# Designing a minibinder against a DUF4920 protein

How can a small helical protein grip a surface where sulfur-containing side chains and exposed glycine backbone lie among polar and charged groups? It has to cover nonpolar patches while giving any polar atom it buries a partner. The target posing this problem is a DUF4920 domain-containing protein from an Acidobacteriota bacterium.

Target sequence: MPTRLLLALALALSSLAAEESWTGLLTDAMCARQDQSVHPVSCMIGCAKGGFGLVLENGRFLKFDPAGNEKALAALKATSKEKQVEATVKGSLAGETIAVTALELK

Starting binder, 66 residues: GLTEDDIFDLLMIAKNAPLEIAKIIKTILLDFVKNDAPPEIVKYYSPEDIEELFKQFEKQKEKELQ

Folding the sequences together gives this model.
């Protein structure tokens, strides 16, 4: 089997396996363990220094990398929602941190 | 006066402090946001938001004392 075909296949598999998607509530890391029904977007923006992440349905919190924090802050400043902001995030997971490539609010 | 960074730092300290210390910080922050804070701070840290945030901090700390 030609070496270039194996290399191309390996690169393709790596690209496909590198991107995952998560849906959850977007919130700041300081308040990730608190009741999100009473946590307003204005307070999330005020707490931006601590970073952002997603609270998943099972209660797990996944933090964002610096690029993800920038995307999250921009999205929160632009939304008209006042609380319980649902988001879909794409990227790759390293431990409990997502290296974010895309973030969209629902 | 207190800056946005100072308020964040005080909130982080309060989140991780014993209940008695958190209540002291709550009093200081509420006094500031009610009486002294400029509008650009109150936009992100209103008295109502601060009260609710500390209600959750205190609830969590009381749970941990059980």
């Amino acid at each position: 089997m030609p070496t270039r075909l194996l290399l191309a296949l390996a690169l393709a598999l790596s690209s496909l396996a590198a991107e995952e998607s998560w849906t959850g509530l977007l919130t700041d890391a300081m308040c990730a363990r608190q009741d999100q029904s009473v946590h307003p977007v204005s307070c999330m923006i005020g707490c931006a220094k601590g970073g952002f992440g997603l609270v998943l349905e099972n209660g797990r919190f996944l933090k964002f990398d610096p690029a993800g924090n920038e995307k999250a802050l921009a999205a929160l400043k632009a939304t008209s929602k006042e609380k319980q902001v649902e988001a879909t995030v794409k990227g790759s997971l390293a431990g409990e941190t997502i290296a974010v490539t895309a973030l969209e609010l629902k | 006066g207190l800056t946005e960074d100072d308020i964040f730092d005080l909130l982080m300290i309060a989140k991780n402090a014993p209940l008695e210390i958190a209540k002291i910080i709550k009093t200081i922050l509420l006094d500031f946001v009610k009486n002294d804070a400029p509008p650009e701070i109150v936009k992100y840290y209103s008295p109502e938001d601060i009260e609710e945030l500390f209600k959750q901090f205190e609830k969590q700390k009381e749970k941990e004392l059980q």

Every structure and outcome here is a prediction, with no affinity measurement behind it. Each step mutates the template, meaning the best design so far. The first template is the starting binder, which has no reliable docked position. Mutations always refer to the binder.

## E52Y/L53Y

What do two neighboring tyrosines do in helix 4? E52Y/L53Y is predicted to diminish binding. Neither design docks convincingly, so the comparison is uncertain and no contact explains it. The template stays.

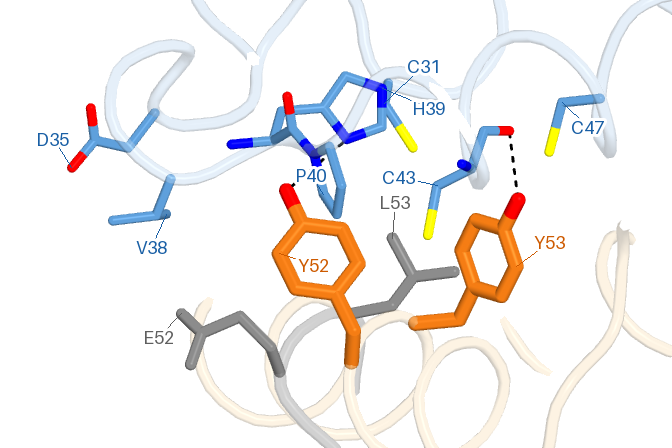
E52Y/L53Y near target V38, H39, P40 and C43, with old side chains gray, new ones orange and target residues blue. Throughout, dashed lines are the polar contacts of just the one model drawn; the text goes by what most predictions agree on, which may be fewer bonds.

## D49N

Does exchanging an acid for its amide matter in helix 4? D49N brings a large predicted gain and becomes the template. The binder now has a defined pose, in which N49 hydrogen-bonds to target S42 and rests against target C43. Asparagine keeps aspartate's shape, but it can donate hydrogen bonds and is probably less costly to bury because it is uncharged.

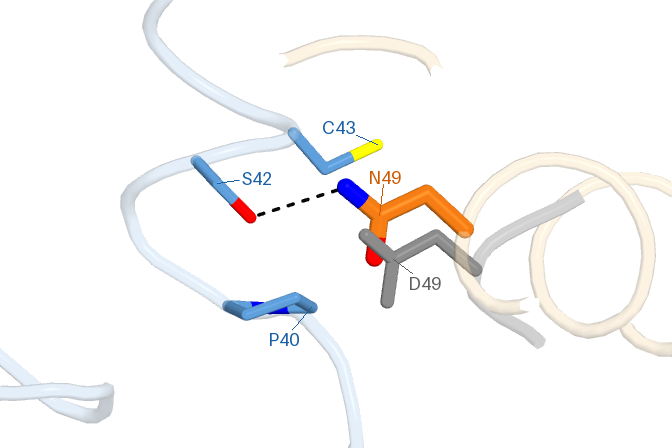
D49N with target P40, S42 and C43.

## E52H

What about histidine further along helix 4? E52H leaves predicted binding about the same and is not kept. Glutamate lies against target V38, while histidine also reaches H39, P40 and C43, hydrogen-bonding to H39. Elsewhere, binder F57 meets target M30 and binder E64 pairs with target R33, but binder Y44 leaves target G46. More contacts need not mean a better design.

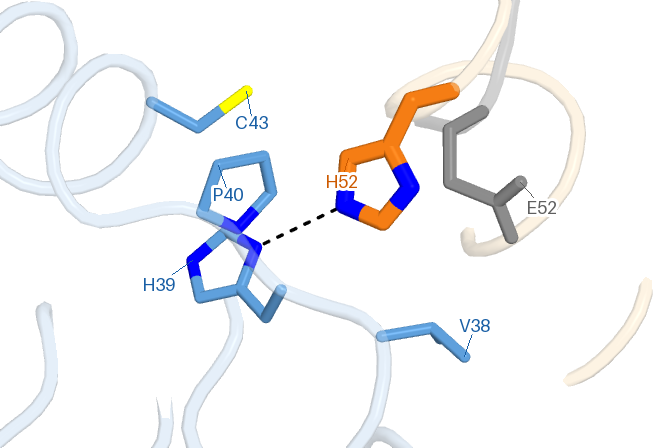
E52H with target V38, H39, P40 and C43.

## Y44L/Q56R

How does the binder take leucine in helix 3 and arginine in helix 4? With Y44L/Q56R, the modelled interface deteriorates sharply. In the template, Y44 covers target S42, I45 and G46, and Q56 touches target Q34. The variant has no dependable pose, and either mutation could be responsible.

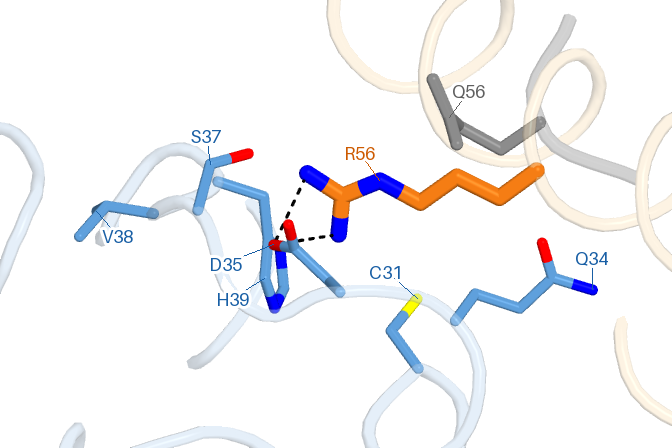
Q56R with target Q34, D35 and V38.

## K43Y/N49T/E52W/L53T

What follows from two new aromatics and two threonines? K43Y/N49T/E52W/L53T is predicted to bind far more weakly. Binder K43 only grazes target S42, but N49 bonds to it, E52 meets target V38, and L53 meets target C43. The variant's placement becomes uncertain. Losing the asparagine is a plausible cause, though it is not isolated here.

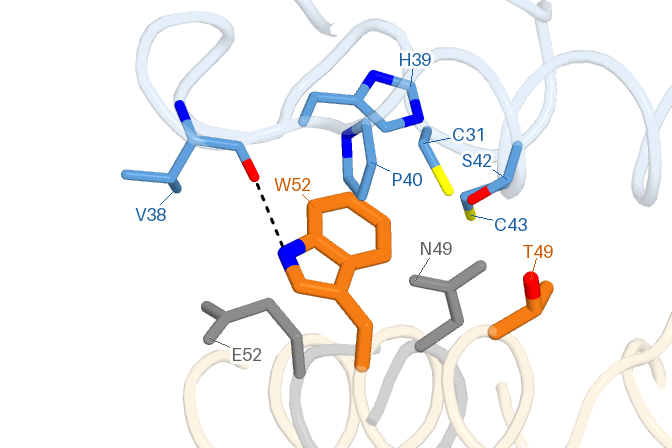
E52W and N49T with target V38, P40, S42 and C43.

## Y44K/Y45F/E52D/Q56K

What if two adjacent tyrosines change along with two helix 4 residues? The predicted effect of Y44K/Y45F/E52D/Q56K is strongly negative. Template Y45, in a loop, lies over target G46 and C47 and hydrogen-bonds to the G46 backbone. Phenylalanine lacks the hydroxyl that may make this bond. However, the other three positions also contact the target, and without a trustworthy pose the cause stays open.

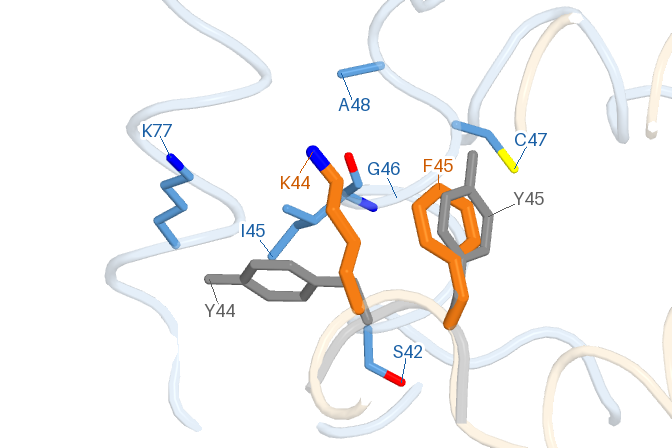
Y44K and Y45F, laid onto the earlier design's pose, with target S42, I45, G46 and C47.

## D5E/F8I/E52Q/Q56E

How do paired changes in helices 1 and 4 fare? D5E/F8I/E52Q/Q56E produces a large predicted loss. In the template, D5 brushes target K49, while F8 spans target M30, C47, K49 and G50. Branched isoleucine may cover that patch less well than a flat ring, but the variant cannot be placed reliably, and the changes beside target V38 and Q34 could also contribute.

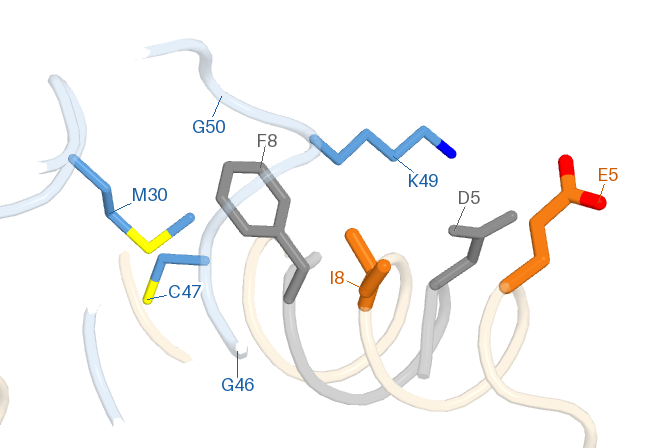
F8I and D5E with target M30, C47, K49 and G50.

## Y44F/L53F

What does phenylalanine do at positions 44 and 53? Y44F/L53F is predicted to diminish binding greatly, and no clear pose survives. Position 44 loses only a hydroxyl beside target S42, I45 and G46, while position 53 gains bulk beside target C43. Either the lost polarity or crowding might explain it.

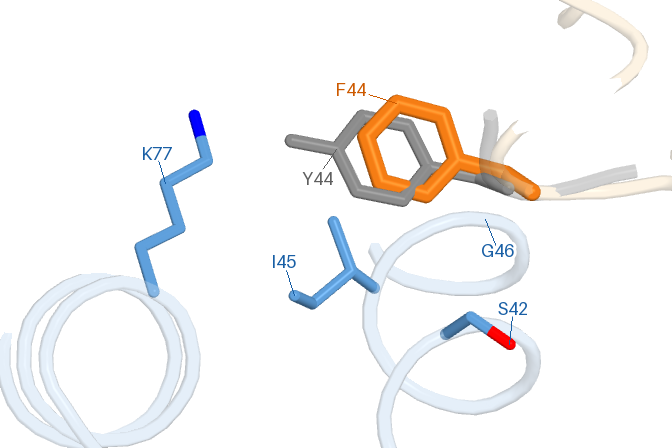
Y44F with target S42, I45 and G46.

## F8Y/M12F/E52H/K55E

What happens with new rings in helices 1 and 4, plus a charge reversal? F8Y/M12F/E52H/K55E is predicted to bind more tightly, and all four mutations enter the template. Y8 keeps the phenylalanine's partners, and F12 replaces methionine against target M30. H52 extends beyond target V38 to P40 and H39, hydrogen-bonding to the latter, while position 55 stays off the interface.

Binder F57 also reaches target M30, although L11 leaves it and Y44 leaves target G46. Aromatic rings often suit methionine, which may help here. No mutation can be credited individually, and E52H alone was neutral.

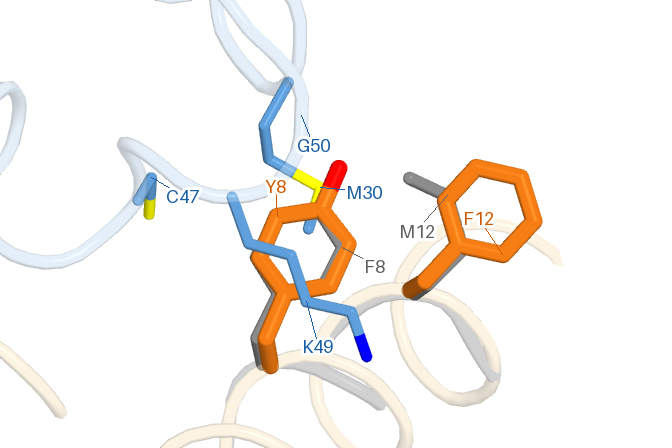
F8Y and M12F with target M30, C47, K49 and G50.

## Y44S

Can serine stand in for tyrosine in helix 3? Y44S is predicted to bind much more weakly. Y44 presses against target S42 and I45, whereas serine only skims that area. Binder F57 loses target M30, and a new bond from binder H52 to the target V38 backbone does not compensate. A hydroxyl without the ring is apparently insufficient.

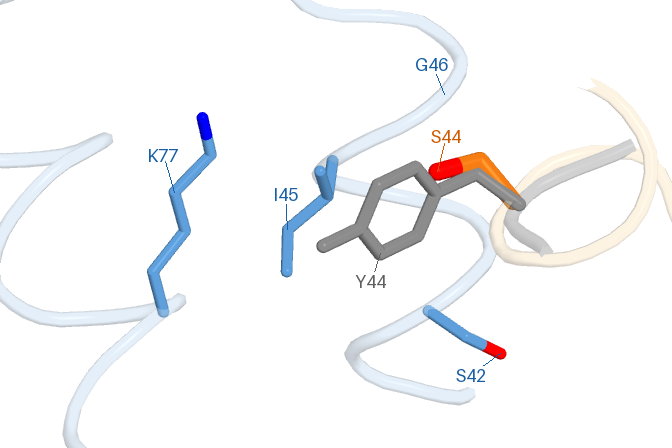
Y44S with target S42, I45 and G46.

## D5A/D9E/Q56R/E64A

What comes of rearranging charges in helices 1 and 4? The modelled interface deteriorates greatly with D5A/D9E/Q56R/E64A. A5 still touches target K49, R56 still touches target Q34, and binder K15 gains packing against target M30. Two salt bridges disappear, however: binder D9 with target K49, and binder E64 with target R33. Their loss is a likely but unisolated cause. E9 loses its partner despite keeping its charge, suggesting that length matters too.

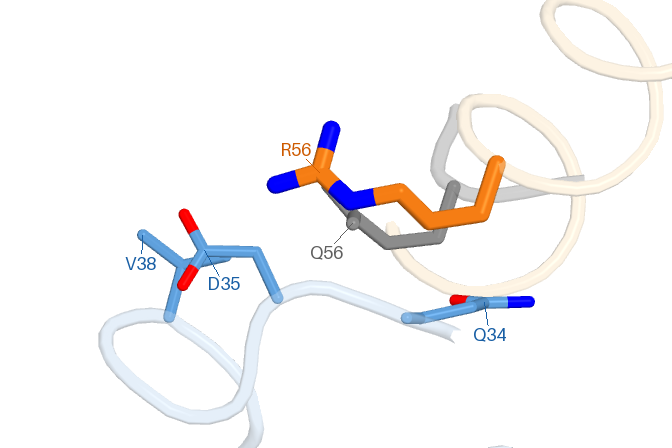
Q56R with target Q34, D35 and V38.

## K15E

What does a single charge reversal do in helix 1? K15E causes a large predicted loss. Lysine hydrogen-bonds to the target M30 backbone, while glutamate makes only glancing contact with M30 and R33. Binder L11 returns to M30 without rescuing the design. The likely reason is that a carboxylate cannot replace lysine as a donor to a backbone carbonyl.

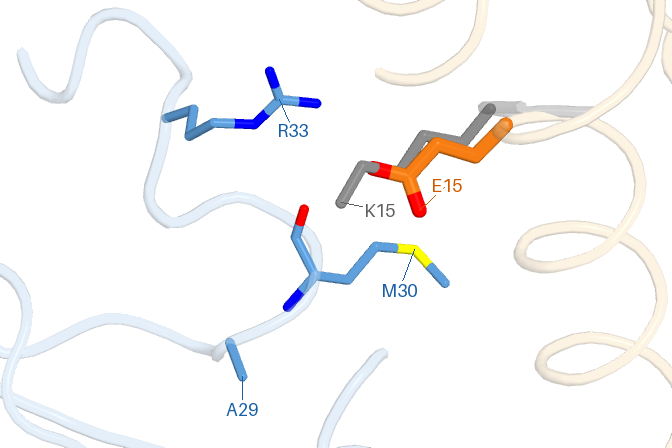
K15E with target A29, M30 and R33.

## Y44D/N49W

How do aspartate at 44 and tryptophan at 49 behave? The predicted effect of Y44D/N49W is heavily negative, leaving no credible pose. The pair removes both the ring against target S42 and I45 and the amide bonded to S42. Added charge or bulk could hurt, but their shares cannot be separated.

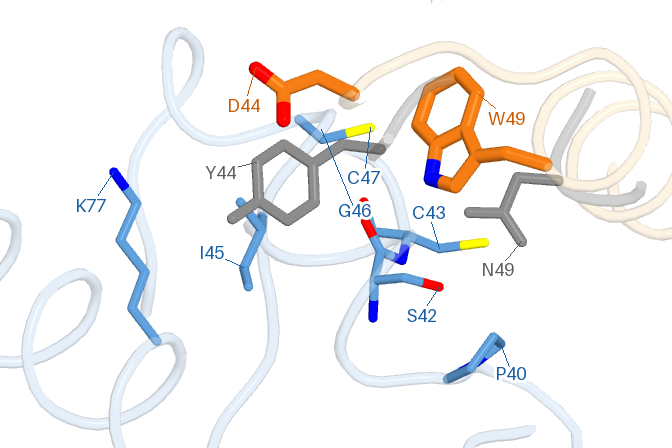
N49W and Y44D with target P40, S42, C43 and I45.

## K23E/F54I

What about glutamate in helix 2 and isoleucine in helix 4? K23E/F54I is predicted to boost binding and becomes the template. Neither position touches the target consistently, before or after. Binder H52 gives up target H39 and hydrogen-bonds to the V38 backbone instead. The effect may be indirect, through helix packing or overall charge, as the contacts do not explain it.

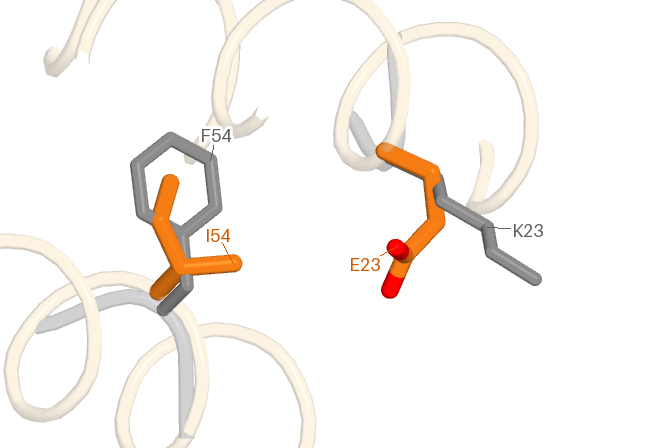
K23E and F54I, with no target residue close enough to be drawn.

## L53M

Is methionine interchangeable with leucine in helix 4? L53M is predicted to bind more weakly. Leucine sits against target C43 and C47, while methionine keeps C43 but trades C47 for C31. The compact, branched side chain seems to fit this cysteine surface better.

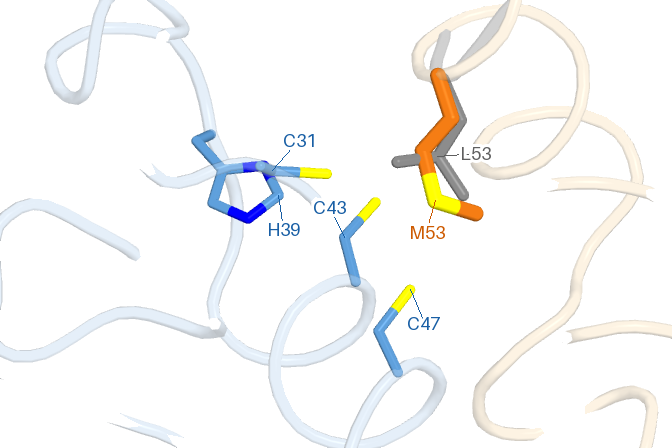
L53M with target C31, C43 and C47.

## N49L

What does a similarly sized hydrocarbon do at position 49? With N49L, the modelled interface deteriorates severely. Leucine touches target P40 and C43 but cannot hydrogen-bond to S42, and binder H52 loses P40. Since aspartate also fares poorly here, the position appears to need polarity without charge.

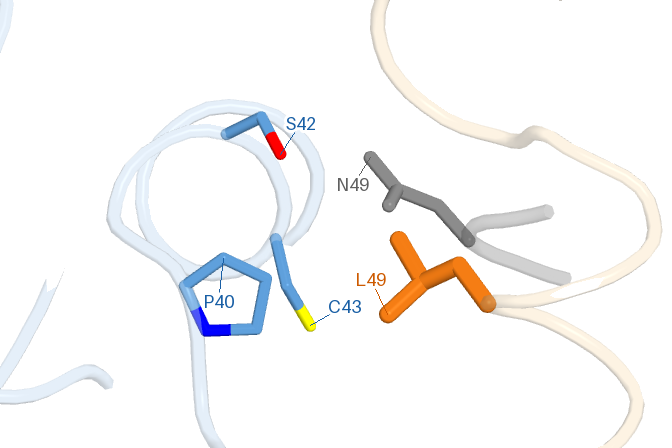
N49L with target P40, S42 and C43.

## What this target wants

The best design carries F8Y/M12F/K23E/D49N/E52H/F54I/K55E. It has a confidently modelled interface and is predicted to bind far more tightly than the start.

Final sequence: GLTEDDIYDLLFIAKNAPLEIAEIIKTILLDFVKNDAPPEIVKYYSPENIEHLIEQFEKQKEKELQ

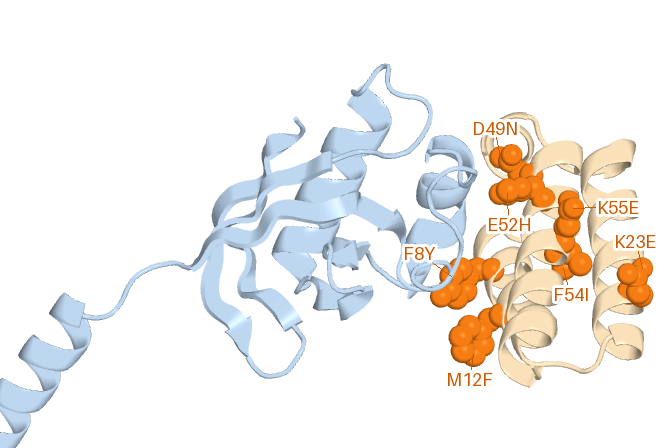
The final complex, with the target pale blue, the binder pale orange and side chains that differ from the start as orange spheres.

Single mutations give the firmest lessons. The predictions favor a neutral amide at binder 49 for target S42, tyrosine at 44 over target S42 and I45, lysine at 15 for the target M30 backbone, and leucine at 53 against target C43 and C47.

Less directly, they favor surrounding target M30 with binder Y8, L11, F12 and F57, and keeping binder Y45 at target G46 and binder H52 at target V38 and P40. They also support acids at binder 9 and 64, facing target K49 and R33.

They argue against aspartate or leucine at 49, serine at 44, glutamate at 15 and methionine at 53. Every tested replacement of Y44 accompanies a large predicted loss, although only serine is tested alone.